# A nanobody against an E. coli DUF551 protein

The starting design is a nanobody that sits across the strands and neighbouring loops of a DUF551 domain-containing protein from Escherichia coli.

Target: MPEFDGPTPVTPDGWISCSERMPNDAQWCVVNTEYGYYVQCWSEGQGWLGDDISIPKCDVINWMPLPEPPQG

Starting design: QVQLVESGGGLVQAGGSLRLSCGASGTIAAMISLGWYRQASGKQRELVASIIIYLPPTYADSVKGRFTISRDNAKNTVYLQMNSLKPEDTAVYYCKAGRYLRGNIYSYWGQGTQVTVSS

The two are predicted to dock like this:
Amino acid sequence: MPEFDGPTPVTPDGWISCSERMPNDAQWCVVNTEYGYYVQCWSEGQGWLGDDISIPKCDVINWMPLPEPPQG
Amino acid sequence: QVQLVESGGGLVQAGGSLRLSCGASGTIAAMISLGWYRQASGKQRELVASIIIYLPPTYADSVKGRFTISRDNAKNTVYLQMNSLKPEDTAVYYCKAGRYLRGNIYSYWGQGTQVTVSS
């Protein structure tokens, strides 16, 4: 079976550590925190911004991009 | 374009249970997030419970162990099972859905259902 050994900064579940890399500016993500999961937009210069509350940068453990919906 | 309608609210004695339902005019399977919020008279609206994608639910500390959010995609419905109700749970409960499309989040809210817990 072929295996891929290339460097990948994501966790096995697709989670990406904030210490490895941050998303692009204006990218919507789900963030993992001690208190649960939140939908947040990464803003360079402002940090994580939500439509209800914004999660402080220090509270975010890791993140992943939101999946695009299936093509109709 | 998506309409959400909550139901199942009412008057219940402390220690009782209620199950709230939120029916959607559009498919909830396409929603990136589904949740319940509440607003007590004169207070700010607060998150009660949410589901994001297929991740485990997130709950406010004040309801953990007592409330359970779930969804039934076939019935296009989101539920909030509320057990061991307290007078402090008295509020208008709102259903919220988020849709991720073309790089943007679009939020949809229901009009709310009243839950009153008497001591």

Numbering is sequential along each chain, not by an antibody scheme. Nothing here is measured: structures and outcomes alike come from a predictive model.

The binder's CDR2 (I52, L55, P56, T58) gathers around target Y37. Binder I32, I53, Y100 and I105 cover the nonpolar patch around target L66 and P67, while binder K96, S107 and framework Y37 make polar contacts with target D51 and D52. All mutations are in the binder, and each variant is compared with the working design, the best so far.

1. The S50→N/I52→L mutant looks like a large step backward in predicted binding. Binder S50 only grazes target Y37, but I52 nestles against target V30, Y37, Y38 and V39. The mutant has no reliable placement. Leucine keeps the hydrophobicity but moves the branch point, which may spoil the fit, though asparagine could also be responsible.

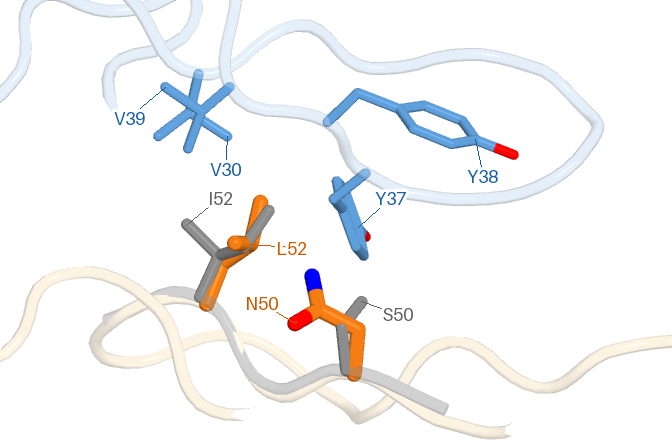
S50→N/I52→L near target V30 and Y37 to V39, with old side chains gray, new ones orange and target residues blue. Each close-up shows one of several predicted models, with close polar atoms joined by dashes; the text counts only contacts that most of the models share.

2. The model estimates that T58→S diminishes binding. Binder T58 rests on target G36 and hydrogen-bonds to the backbone of target Y37; with serine, the binding mode becomes uncertain. Serine retains the hydroxyl, so threonine's methyl group probably contributes, by packing or by orienting that hydroxyl.

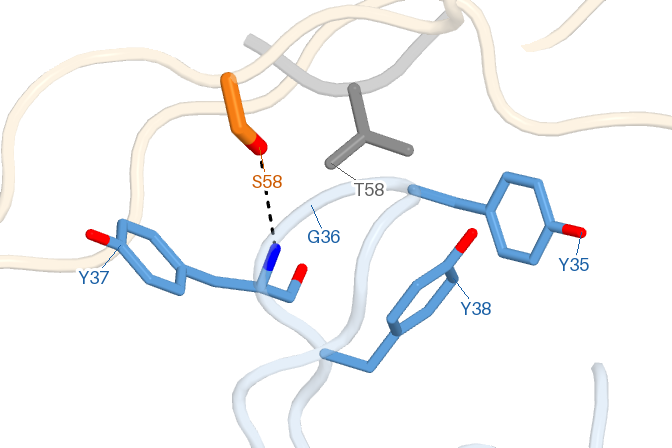
T58→S beside target G36 and Y37.

3. Against the working design, L55→W is predicted to make a much poorer binder. Leucine lies among target W15, Y37 and M64, whereas the tryptophan variant finds no convincing position. The two-ring side chain may be too large for this hydrophobic site.

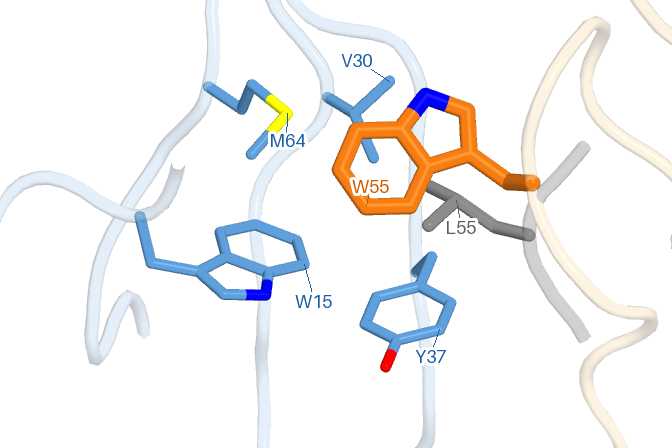
L55→W among target W15, V30, Y37 and M64.

4. The thing to know about I53→H/S107→N is that it sharply weakens the predicted interaction. The mutations alter a nonpolar contact (binder I53 on target P67) and a hydrogen bond (binder S107 to target D51). With no trustworthy complex to inspect, we cannot apportion the loss.

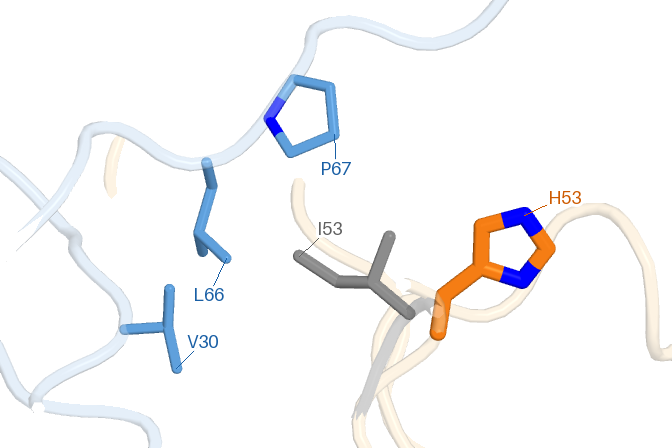
I53→H, overlaid on the earlier pose, near target L66 and P67.

5. Status of S50→D/P56→A: predicted affinity greatly diminished. Binder P56 lies against target Y37, which S50 just brushes, and the mutant cannot be placed with confidence. Alanine gives up proline's rigid ring, and aspartate brings charge to an aromatic surface; either could hurt.

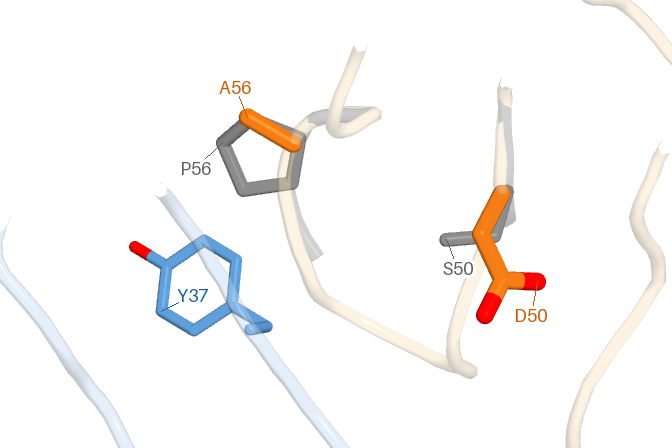
S50→D/P56→A, overlaid on the earlier pose, beside target Y37.

6. The modeled complex suggests that I32→E/I52→S loosens binding severely. Binder I32 covers target L66 and P67, and I52 covers the strands. No dependable pose survives, plausibly because a carboxylate and a small hydroxyl are poor partners for these nonpolar surfaces.

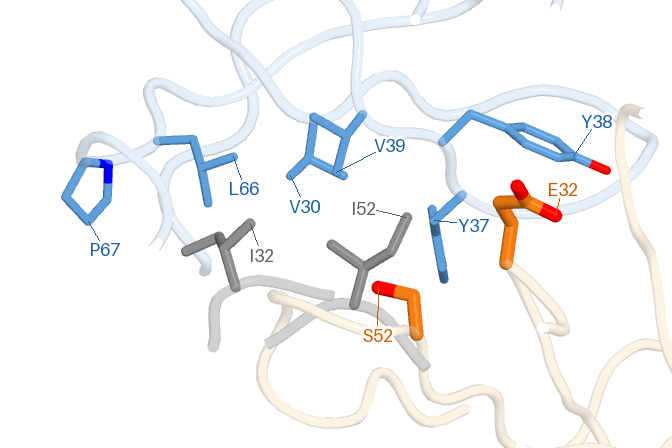
I32→E/I52→S with target V30, Y37 to V39, L66 and P67.

7. I32→Y/I52→D/G103→L looks like a major setback in the prediction. The same two isoleucines are replaced, along with a glycine that skims target W28, and the docking is unresolved. Burying aspartate against valines and tyrosines should be costly, but no mutation is isolated here.

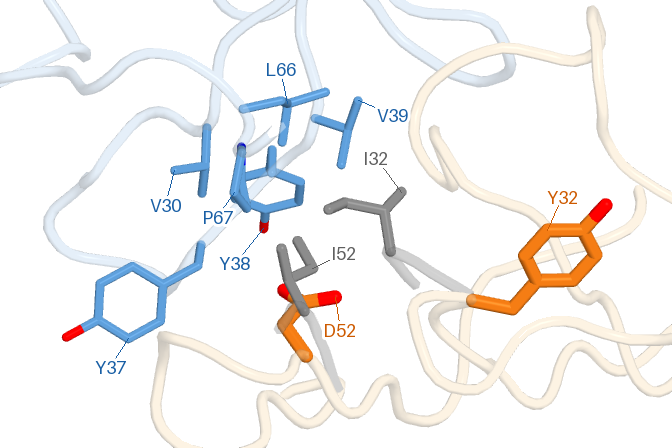
I32→Y/I52→D, overlaid on the earlier pose, with target V30, Y37 to V39, L66 and P67.

8. By the model's estimate, A30→S/I105→M boosts binding. Binder S30 comes within light reach of target P69 and P70, where alanine has no lasting contact. M105 keeps target W28 but gives up isoleucine's contacts with V39 and L66, and binder I53 moves from target P67 to P70. These changes do not readily explain the gain. This becomes the working design.

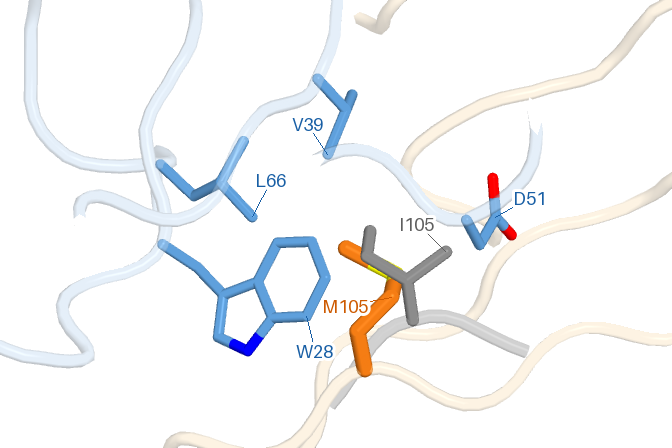
I105→M near target W28, V39 and L66.

9. T58→I is predicted to leave a far poorer binder than the new working design, with no settled pose. Isoleucine is branched like threonine but bulkier, and lacks a hydroxyl for the backbone of target Y37. Together with the serine result, this suggests that both shape and hydrogen bonding count.

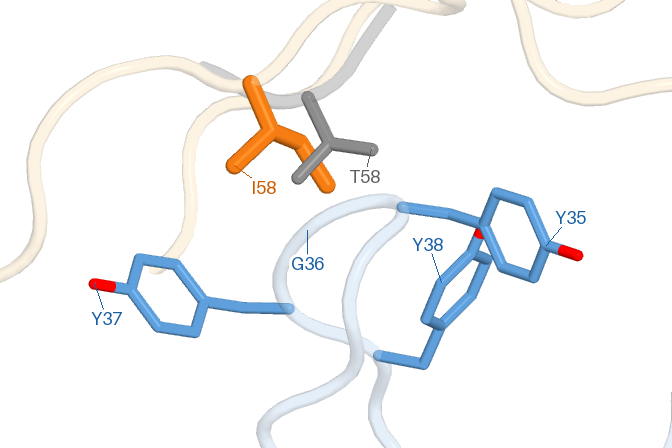
T58→I beside target G36 and Y37.

10. S30→D/Y59→F leaves the predicted interaction essentially alone. Binder D30 loses serine's faint contact with target P69 and P70, while F59 grazes target Y35 just as tyrosine does. Both positions seem peripheral, and the working design stays.

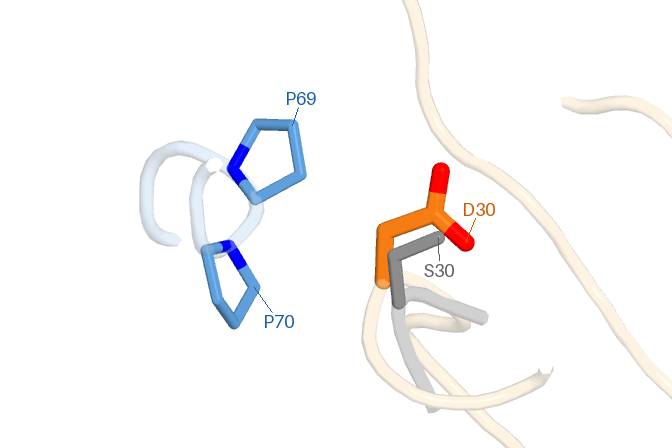
S30→D near target P69 and P70.

11. For I53→V/T58→V/Y100→N, predicted affinity falls. Binder V53 touches target P67 as well as P70. V58 lies against target G36 and Y37 but loses the hydrogen bond. N100 keeps target L66 and bonds to the backbone of P67, but gives up W28, which Y100 reaches in the working design. The new bond apparently does not repay the losses.

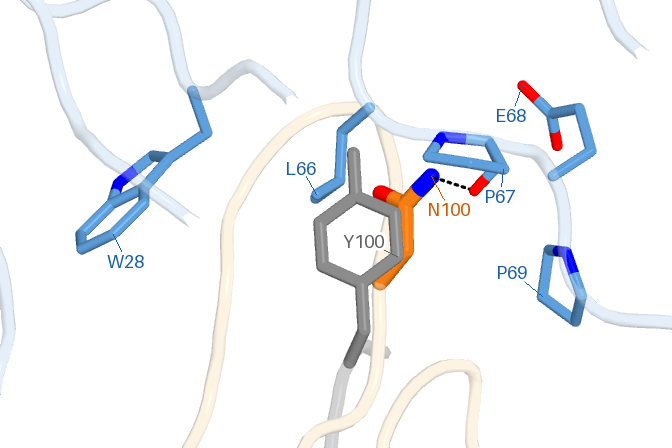
Y100→N near target W28, L66 and P67.

12. Modeling suggests that P56→G loosens binding. Proline's close contact with target Y37 dwindles to a graze. Since this mutation stands alone, proline itself matters, probably by laying its ring on the tyrosine and stiffening CDR2.

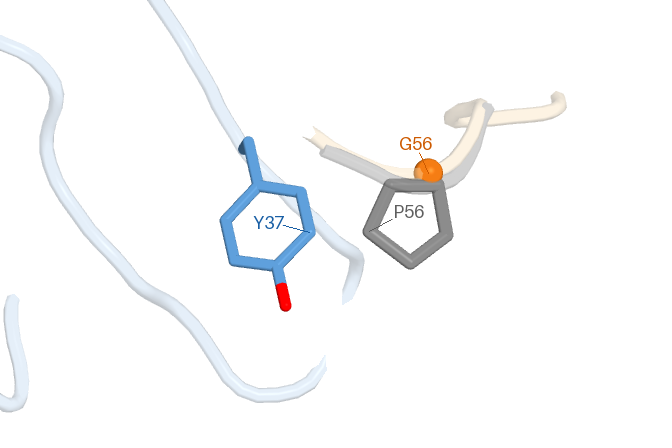
P56→G beside target Y37.

13. L55→P/G103→S looks, in the model, like a long step backward, and the binder's position is undetermined. Proline cannot extend toward target W15 and Y37 as leucine does, and may distort the loop. Serine replacing the glycine near target W28 could contribute too.

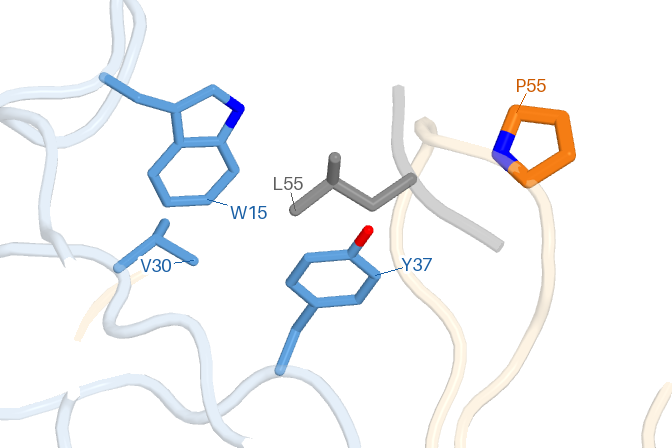
L55→P, overlaid on the earlier pose, near target W15, V30 and Y37.

14. The model estimates that L55→I/Y100→R cuts binding drastically, yielding no credible complex. Isoleucine reshapes the contact with target W15 and Y37, while arginine puts charge where an aromatic ring meets target W28 and L66. Either might explain the loss.

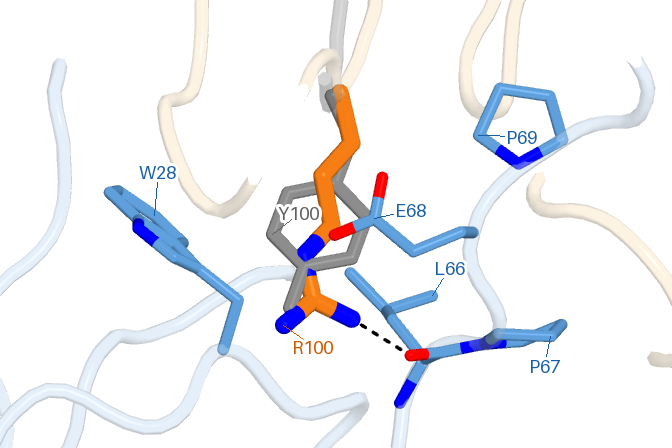
Y100→R near target W28, L66 and P67.

15. With I53→L/L55→F, the binder is predicted to be about as good as the working design. Binder L53 trades target P70 for P67, and F55 keeps target W15 and Y37 while adding V30 and M64. A single ring evidently fits, at least alongside L53, but broader contact brings no clear benefit. The pair is not kept.

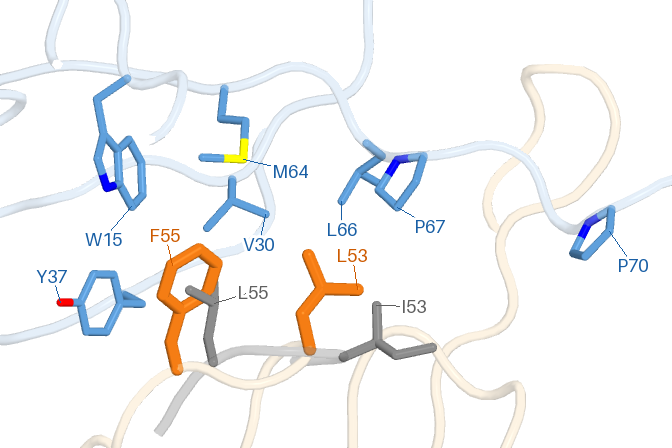
I53→L/L55→F with target W15, V30, Y37, M64, P67 and P70.

16. The point about G98→L is that it strengthens the predicted interaction. Glycine makes no stable contact, whereas leucine reaches from CDR3 onto target V39. Covering that nonpolar side chain seems to outweigh the loss of binder Y37's hydrogen bond and packing with target D52, and of binder I53's contact with target P70. The working design now carries L98.

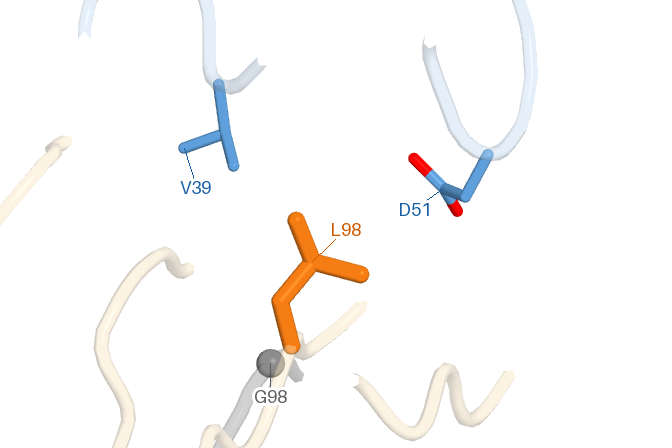
G98→L near target V39 and D51.

17. Status of A29→L/R99→E/N104→T: predicted affinity improved. Binder A29 skims target P70, and leucine extends that light touch to P69 and G72. Binder I32 shifts from target P67 to P69. Positions 99 and 104 make no persistent contact before or after, so the source of the gain is unclear. All three are carried forward.

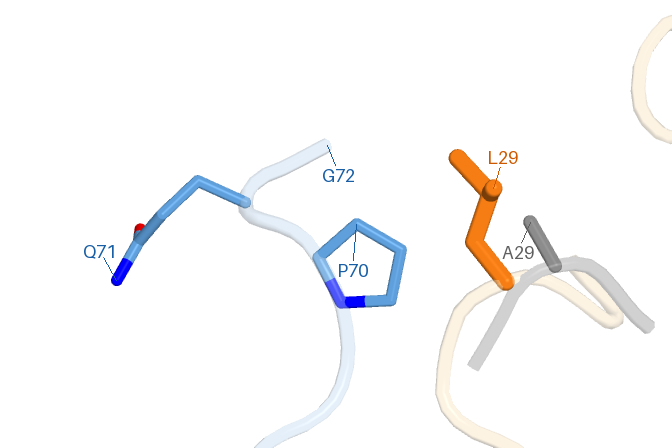
A29→L near target P70, Q71 and G72.

18. The modeled complex suggests that S50→F/I53→F loosens binding greatly. Binder F50 goes well beyond serine's graze, pressing on target Y37, Y38 and I53, while binder F53 exchanges target P69 for L66 and keeps P67. The whole binder shifts. Its K96 gains a salt bridge to target D52, but its I32 leaves target P69, and its Y54 loses target P67 and a hydrogen bond to the E68 backbone. The two rings probably push it out of register.

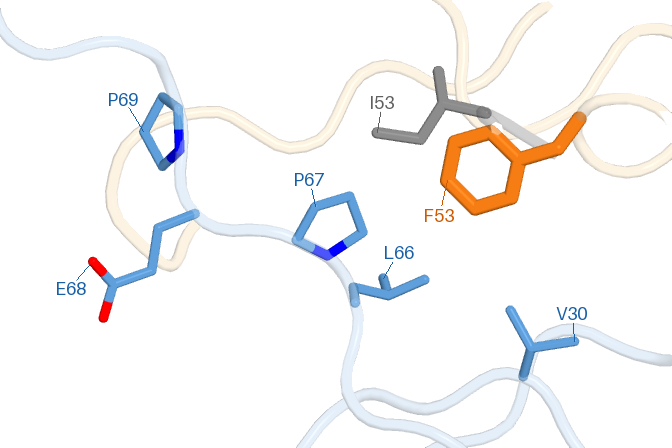
I53→F near target L66, P67, E68 and P69.

The best overall is design 17, which carries A29→L/A30→S/G98→L/R99→E/N104→T/I105→M and is predicted to bind far better than the start, with a confidently modeled interface.

Final design: QVQLVESGGGLVQAGGSLRLSCGASGTILSMISLGWYRQASGKQRELVASIIIYLPPTYADSVKGRFTISRDNAKNTVYLQMNSLKPEDTAVYYCKALEYLRGTMYSYWGQGTQVTVSS

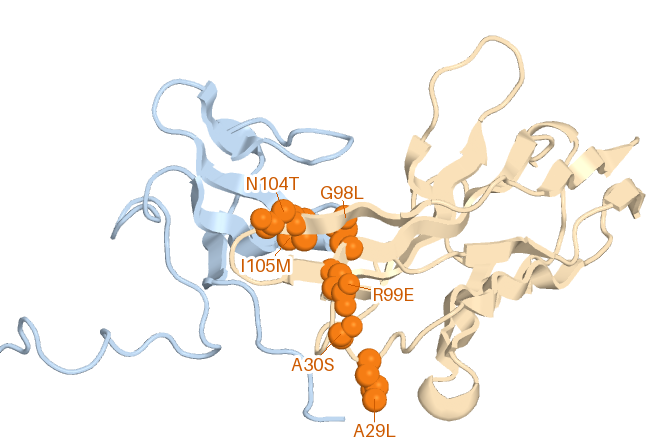
The final complex, with the target pale blue, the binder pale orange and side chains that differ from the start as orange spheres.

What does this target want? The predictions favor closely fitted hydrophobic coverage. Around target Y37, they favor binder I52 on the strands, leucine at 55 (phenylalanine is tolerated alongside L53), proline at 56, and threonine at 58 for its shape and its bond to the target backbone. In CDR3, they favor leucine at 98 on target V39, with Y100 and M105 over target W28 and L66. Binder I32, I53 and Y54 line the target's L66 to P69 stretch, and K96 and S107 supply a positive charge and a hydroxyl for target D51.

The predictions disfavor tryptophan at 55, glycine at 56, serine or isoleucine at 58, and paired phenylalanines at 50 and 53. Polar or charged replacements at 32, 52 and 100 also look unwise, although that evidence comes only from combined mutations.